# Fitting a nanobody to a bacterial plasmid stabilization protein

The surface this nanobody covers on its target, a bacterial plasmid stabilization protein, is a stretch of strands rich in aromatic and aliphatic side chains, bordered by a loop and the C-terminal tail.

Target sequence: MEIFQTADFTKQLRKFPKDSLRLYMVQEKRFRENLRDPRLHMKKLQGLDGVYSFRVTRLYRVLFYFQSSDAVVFFAIGHRKDVYR

Starting nanobody: EVQLVESGGGLVQPGGSLRLSCAASGFTFSIFIMSWVRQAPGKGLEWIGRIRNADTIKYNPSLESLVTISRDNSKNTLYLQMNSLRAEDTATYYCARDAFKLGSSGLYLYMDVWGQGTTVTVSS

Predicted complex (target, then binder):
């Protein structure tokens, strides 16, 4: 599984507090090894077809979509209150 | 520099067909969702559709029977096939790159990069 990150995602990640960034790196590794890992708490979002989230912290999620069976695009980090509207 | 350049416009007779191309450069084309939009003379913008990949394409329902969107990631090119063209299909056709935004009102798509357009004229 190849992971691509948008410029907007990368900017958001740089603003992430260091403790949250460590949790992101753990979750990114889990995602690379097995995107079905239940510790990701992956969800399919309503509204926009083919958009998913996985958990980073209690409050924050990474948003992504599948560009192909072998490639994903991480495009945003969002607070769960905005993500699951 | 991120750039989109449309081509393939011109004069076509009613009932004819035309394929438009959009050449992309300056970004990783294969990972972006792409859209086609048109603007008839004196009218507002009309969204035609968007493509993520060959299996995930969404069309404006009013145009779905008339158009086919495709892409060739090896050529960094987006395509719009139009068939059975009518006078009302006369417009400037734009390609655009879609980006997701997450705001206080939720997740939405917007078009962050546009081409300059190619003009299609359907003469009766």
């Amino acid at each position: 599984m190849e992971i691509f990150q948008t410029a907007d995602f990368t900017k958001q990640l740089r603003k992430f507090p260091k403790d949250s960034l460590r949790l992101y790196m753990v979750q990114e590794k889990r995602f690379r090894e097995n995107l079905r890992d239940p510790r990701l708490h992956m969800k399919k979002l309503q509204g926009l077809d083919g958009v998913y989230s996985f958990r980073v912290t209690r409050l924050y999620r990474v948003l992504f979509y599948f560009q192909s069976s072998d490639a994903v695009v991480f495009f945003a980090i969002g607070h769960r209150k905005d993500v699951y509207r | 520099e991120v750039q989109l350049v449309e081509s393939g416009g011109g004069l076509v007779q009613p009932g004819g067909s035309l394929r438009l191309s959009c050449a992309a450069s300056g970004f990783t084309f294969s990972i972006f969702i792409m859209s086609w939009v048109r603007q008839a003379p004196g009218k507002g913008l009309e969204w035609i559709g968007r493509i993520r990949n060959a299996d995930t394409i969404k069309y404006n329902p009013s145009l779905e029977s008339l158009v086919t969107i495709s892409r060739d990631n090896s050529k960094n090119t987006l395509y719009l096939q139009m068939n059975s063209l009518r006078a009302e299909d006369t417009a400037t056709y734009y390609c655009a790159r879609d980006a997701f935004k997450l705001g206080s009102s939720g997740l939405y798509l917007y078009m962050d990069v546009w081409g300059q357009g190619t003009t299609v004229t359907v003469s009766s």

Numbering is sequential along each chain and follows no antibody scheme. All structures and binding effects here are computed predictions, not laboratory measurements.

Initially, the binder's CDR1 lies against target F4, Y65 and V73, while CDR2 hydrogen-bonds to the backbone of target D49, G50 and Q67. CDR3 covers the hydrophobic patch around target L48, L63 and F75 and reaches the tail. This design is the first running best.

## Mutant 1

Does K101->N/L102->F/S104->Q leave affinity intact? No, predicted affinity drops sharply.

Before mutation, CDR3's L102 rests against target G78, D82 and V83, and S104's backbone hydrogen-bonds to target R85. Phenylalanine may be too bulky here, but the mutant has no reliable modelled placement to confirm this.

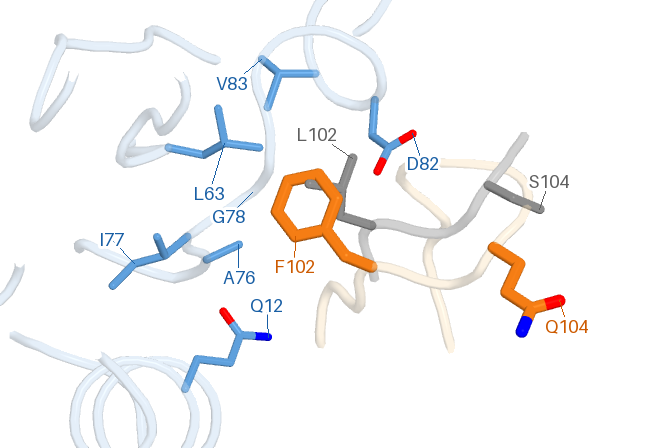
L102->F/S104->Q near target G78, D82 and V83, with old side chains gray, new ones orange and target residues blue. Each close-up shows one of several predicted models, with close polar atoms joined by dashes; some don't hold up in repeat predictions, and the text doesn't count them.

## Mutant 2

Does R50->F/L107->D clear the bar set by the running best? No, it is predicted to fall far short.

Binder R50 only grazes target L48, whereas L107 nestles among target L48, L63 and F75. No convincing binding geometry emerges. Burying aspartate's charge in this oily patch is a plausible cause, although neither mutation is tested alone.

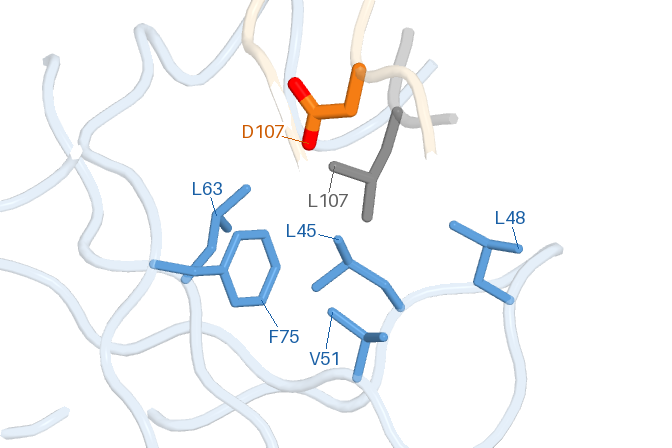
L107->D laid onto the earlier pose, near target L48, L63 and F75.

## Mutant 3

Gain, loss or no change from F100->I/S104->Y? Essentially no predicted change, and the starting design stays.

Isoleucine keeps phenylalanine's contacts with target L48, Y65 and F75, losing V51. Binder position 104 still bonds to target R85 through its backbone, an interaction that needs no particular side chain.

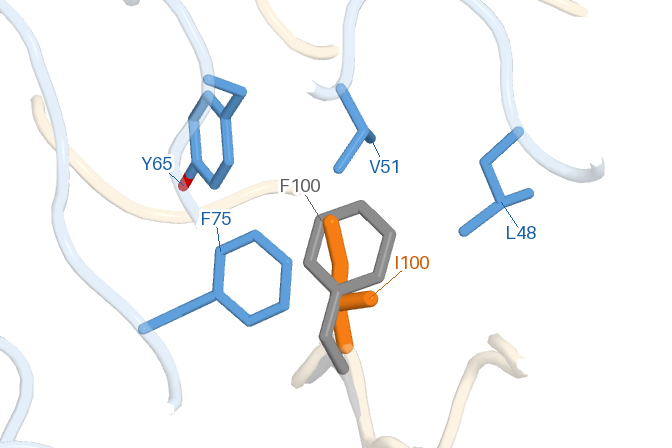
F100->I beside target L48, V51, Y65 and F75.

## Mutant 4

If F100->L/K101->N/G106->W is made, does binding suffer? Yes, predicted binding suffers badly.

Within CDR3, F100 originally covers the hydrophobic patch, K101 has no stable partner, and G106 brushes target D82 and R85. Replacing flexible glycine with bulky tryptophan could distort the loop, but the mutant cannot be placed reliably, so the cause remains uncertain.

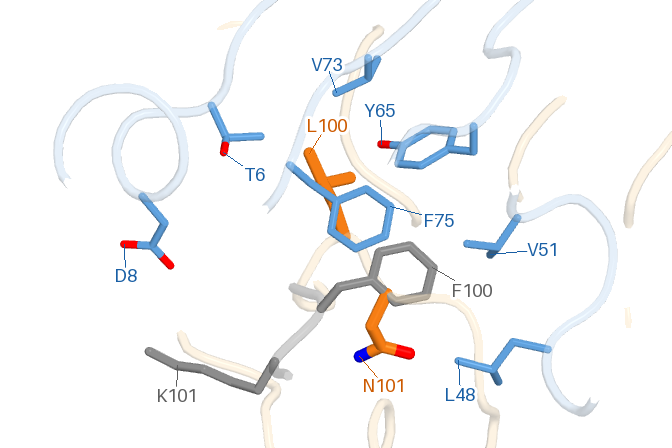
F100->L/K101->N laid onto the earlier pose, near target D8, Y65 and F75.

## Mutant 5

What effect does R52->S/L102->F/Y108->F have on affinity? Computed affinity decreases greatly.

Serine is probably too short to replace binder R52's hydrogen bonds to target D49 and G50. Binder Y108 only skims target L48. As in mutant 1, a combination containing L102->F yields no trustworthy pose, which casts suspicion on that ring without isolating it.

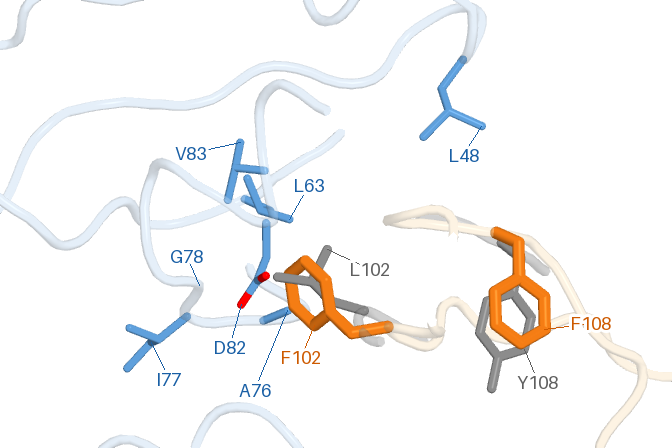
L102->F/Y108->F near target L48, L63, D82 and V83.

## Mutant 6

Imagine the running best with only A99->V/F100->L changed. How does its affinity compare? It is predicted to be higher, and this becomes the running best.

Leucine holds target L48, Y65 and F75 while giving up V51. Binder position 99 makes no persistent contact before or after. Leucine may fit more comfortably, or valine may steady CDR3, but the contacts do not explain the gain.

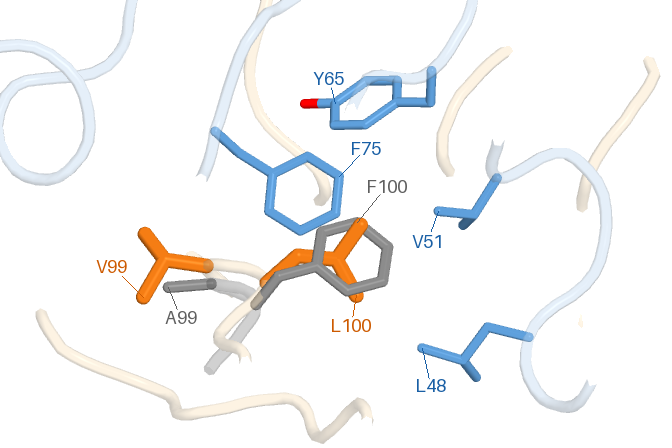
A99->V/F100->L near target L48, V51, Y65 and F75.

## Mutant 7

Does affinity survive N53->Y/K101->D? No, modelled affinity drops steeply.

In the running best, N53 bonds to the backbone of target Q67, and K101 forms a salt bridge with target D8. The mutant docks differently: its tyrosine meets target F4, T6, Q67 and V73, and its aspartate pairs with target K44 and Y52. Repulsion from D8 may contribute to the shift. New contacts need not mean a better interface.

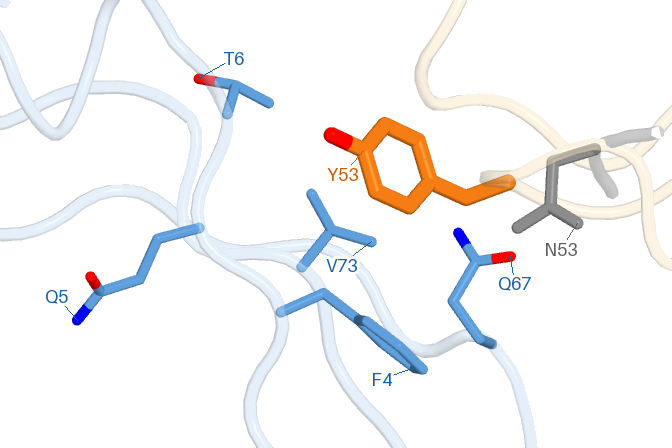
N53->Y near target F4, T6, Q67 and V73, with the old binder laid onto the new pose.

## Mutant 8

Is A54->S/L100->I at least as good as the running best? Yes, it roughly matches it in predicted binding, without replacing it.

Binder position 54 still lacks a lasting contact. Isoleucine touches target L48, Y65 and F75 just as leucine does, consistent with their similar size and hydrophobicity.

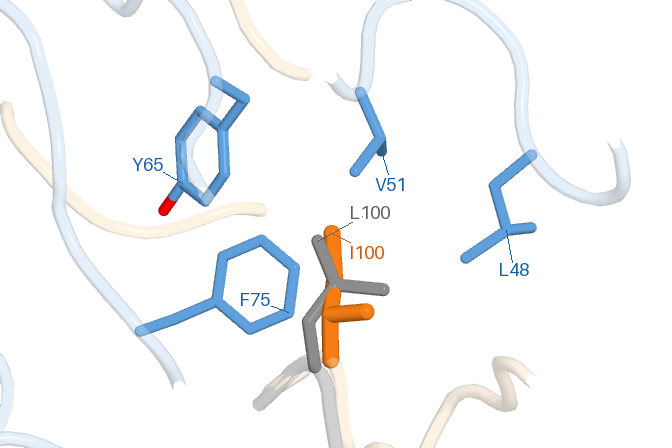
L100->I beside target L48, V51, Y65 and F75.

## Mutant 9

Does I31->F/L100->Y bring gain, loss or no change? No clear change is predicted, and neither mutation is kept.

In CDR1, phenylalanine retains target F4 and adds E2, Q67 and V73. In CDR3, tyrosine trades target L48 for V51. The wider coverage brings no net benefit, though opposing effects could be cancelling.

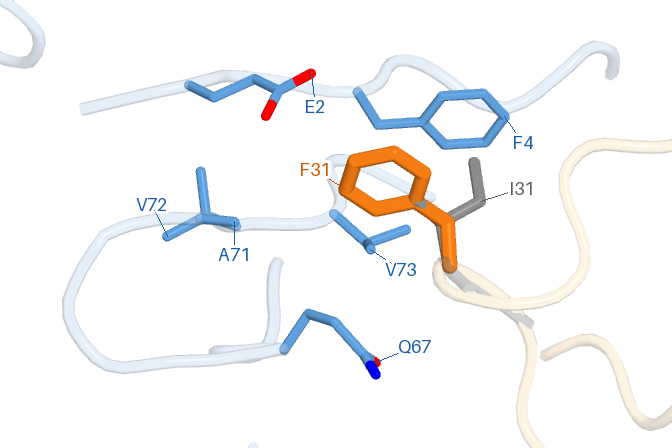
I31->F beside target E2, F4, Q67 and V73.

## Mutant 10

Would binding suffer with A54->S/Y110->A? No, it is expected to hold steady, and the running best stays.

Neither binder position, one in CDR2 and one in CDR3, consistently touches the target before or after. That probably explains why even removing a large ring is tolerated.

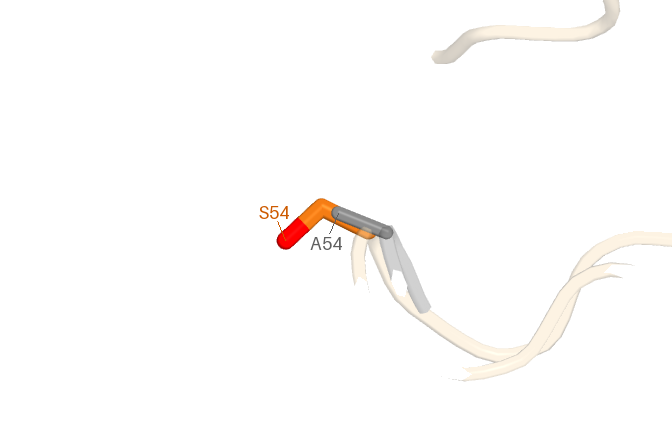
A54->S, with no target residue close enough to draw.

## Mutant 11

How does I33->L/R52->Q affect affinity? Predicted affinity increases, and both mutations carry forward.

Both binder positions stay against target Y65. Glutamine gives up arginine's hydrogen bonds to target D49 and Q67 and bonds to the backbone of F66. Binder N53 also switches from target Q67 to F66. CDR2 may sit better along this strand, although leucine's share cannot be separated.

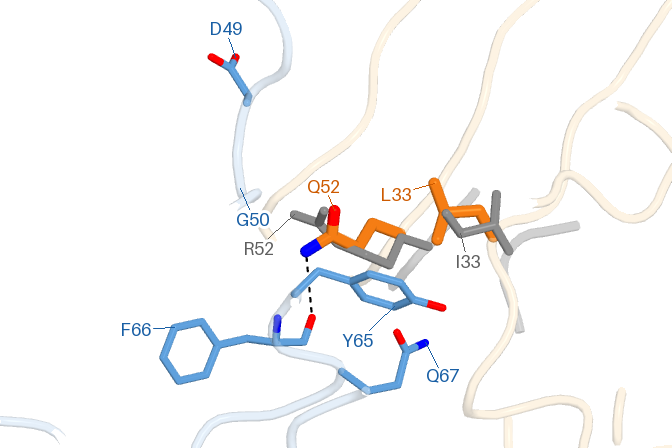
I33->L/R52->Q near target D49, Y65, F66 and Q67.

## Mutant 12

How does a version differing only by I31->Y/G106->R compare with the running best? Its computed affinity is lower.

Tyrosine keeps target F4 and the backbone bond to Y65 but loses V73. Arginine merely grazes target D82, forming no salt bridge, and binder L102 loses target V83. Poorer hydrophobic packing in both loops may account for the decline.

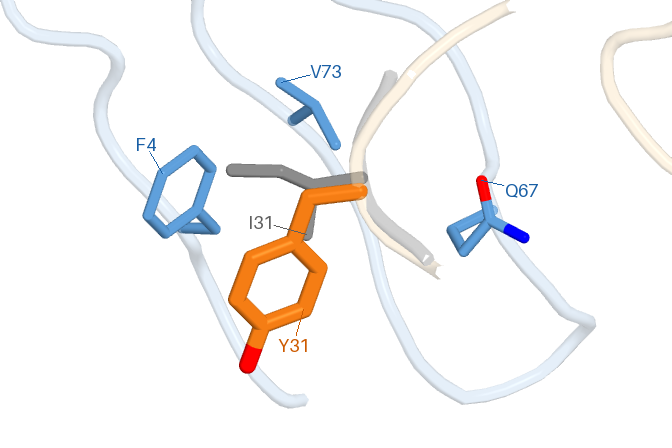
I31->Y beside target F4, Q67 and V73.

## Mutant 13

Does I31->L/L102->Y/S104->N leave affinity intact? No, predicted affinity drops.

Binder position 31 preserves its contacts, while 104 loses a faint touch on the tail. Tyrosine gains packing with target A76 and I77 and hydrogen bonds to H79 and D82, but surrenders L63 and V83. Those gains may not repay the loss of leucine's hydrophobic fit.

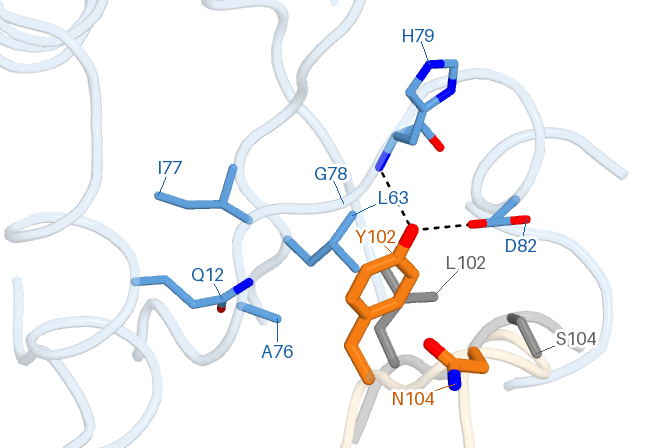
L102->Y/S104->N near target L63, I77, H79 and D82.

## Mutant 14

Does F32->N/N53->K/S104->N measure up to the running best? No, its modelled binding falls short.

Binder position 32 loses a light touch on target Y65, while 104 gains a backbone bond to target R85. Lysine leans on target G50 and Y65, but neither it nor binder Q52 bonds to target F66. Losing both strand hydrogen bonds is a plausible cost.

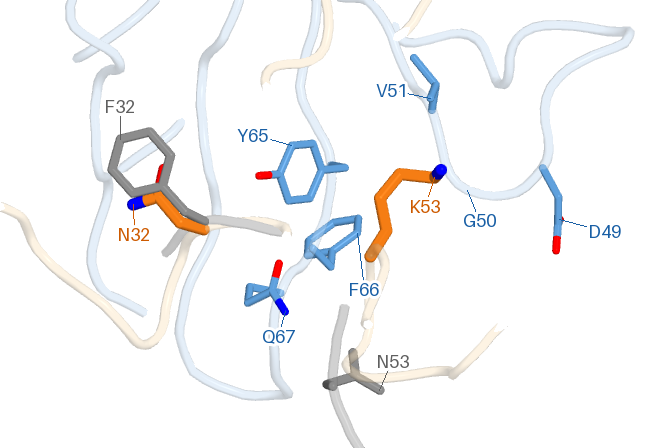
F32->N/N53->K near target G50, Y65 and F66, with the old binder laid onto the new pose.

## Mutant 15

Gain, loss or no change from I31->L/L100->F? A predicted loss.

Binder position 31 keeps the same partners. Phenylalanine adds target V51, while binder L102 loses target G78. Together with mutant 6, this suggests leucine suits position 100 better than phenylalanine. However, I31->L also appears in mutant 13 and could contribute to both declines.

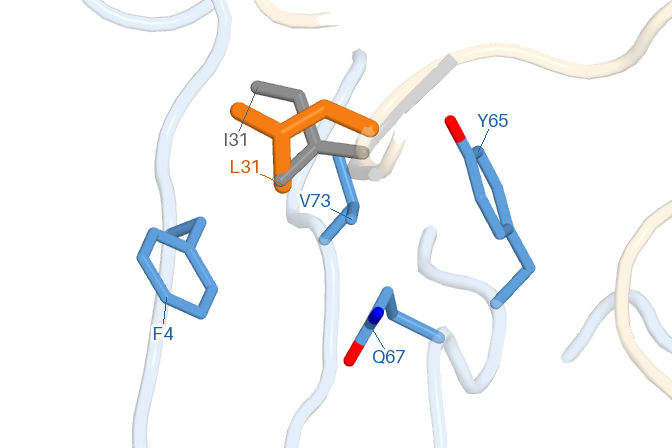
I31->L beside target F4, Y65, Q67 and V73.

## Mutant 16

If Q52->I/T56->I/S105->G is made, does binding suffer? No, predicted binding improves, giving a new running best.

Binder I52 stays against target Y65 without glutamine's bond to F66, so that bond appears dispensable. Binder I56 extends threonine's contact with target D49 to G50, while position 105 still only brushes target R85. Binder L100 regains target L48, which binder L107 exchanges for target L45. Better nonpolar packing or a more pliable CDR3 could be responsible.

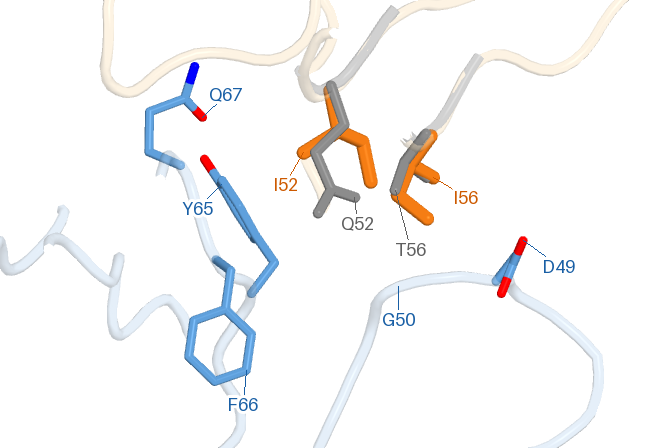
Q52->I/T56->I near target D49, G50, Y65 and F66.

## Mutant 17

What does L33->H/V99->Y/S104->N do to affinity? Computed affinity decreases sharply.

Histidine still meets target Y65, and asparagine retains the backbone bond to target R85. Tyrosine hydrogen-bonds to target D8, which valine scarcely reaches, while binder I56 loses target G50. These modest contact changes do not explain so large a drop.

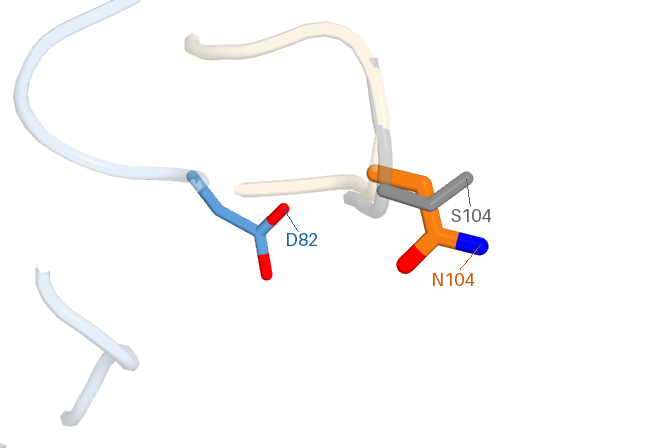
S104->N near target D82.

## What this target wants

The best design overall is mutant 16, predicted to bind far better than the start, with a confidently modelled interface. It carries I33->L/R52->I/T56->I/A99->V/F100->L/S105->G.

Final sequence: EVQLVESGGGLVQPGGSLRLSCAASGFTFSIFLMSWVRQAPGKGLEWIGRIINADIIKYNPSLESLVTISRDNSKNTLYLQMNSLRAEDTATYYCARDVLKLGSGGLYLYMDVWGQGTTVTVSS

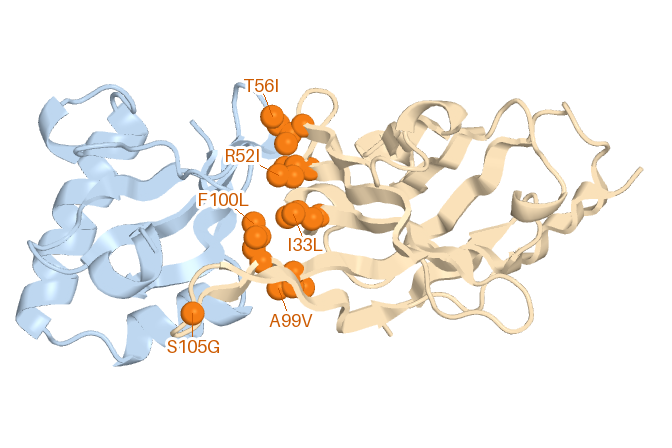
The final complex, with the target pale blue, the binder pale orange and side chains that differ from the start as orange spheres.

The predictions favor medium-sized aliphatic side chains across this surface. In CDR1 and CDR2, I31 covers target F4 and V73, L33 and I52 meet target Y65, and I56 rests on target D49 and G50. In CDR3, leucine or isoleucine at 100 covers target L48, Y65 and F75, L102 fits against target L63 and the tail, and L107 meets target L45, V51 and F75.

Around this core, the favored design keeps a small polar N53 bonded to the backbone of target F66 and a positive K101 paired with target D8. The backbones of binder S30, I31 and S104 supply further hydrogen bonds.

The predictions discourage aromatic rings at binder position 102, negative charge at 101 or 107, and large replacements for N53 or G106. Each warning comes from combined mutations, so the blame on any single position remains an inference.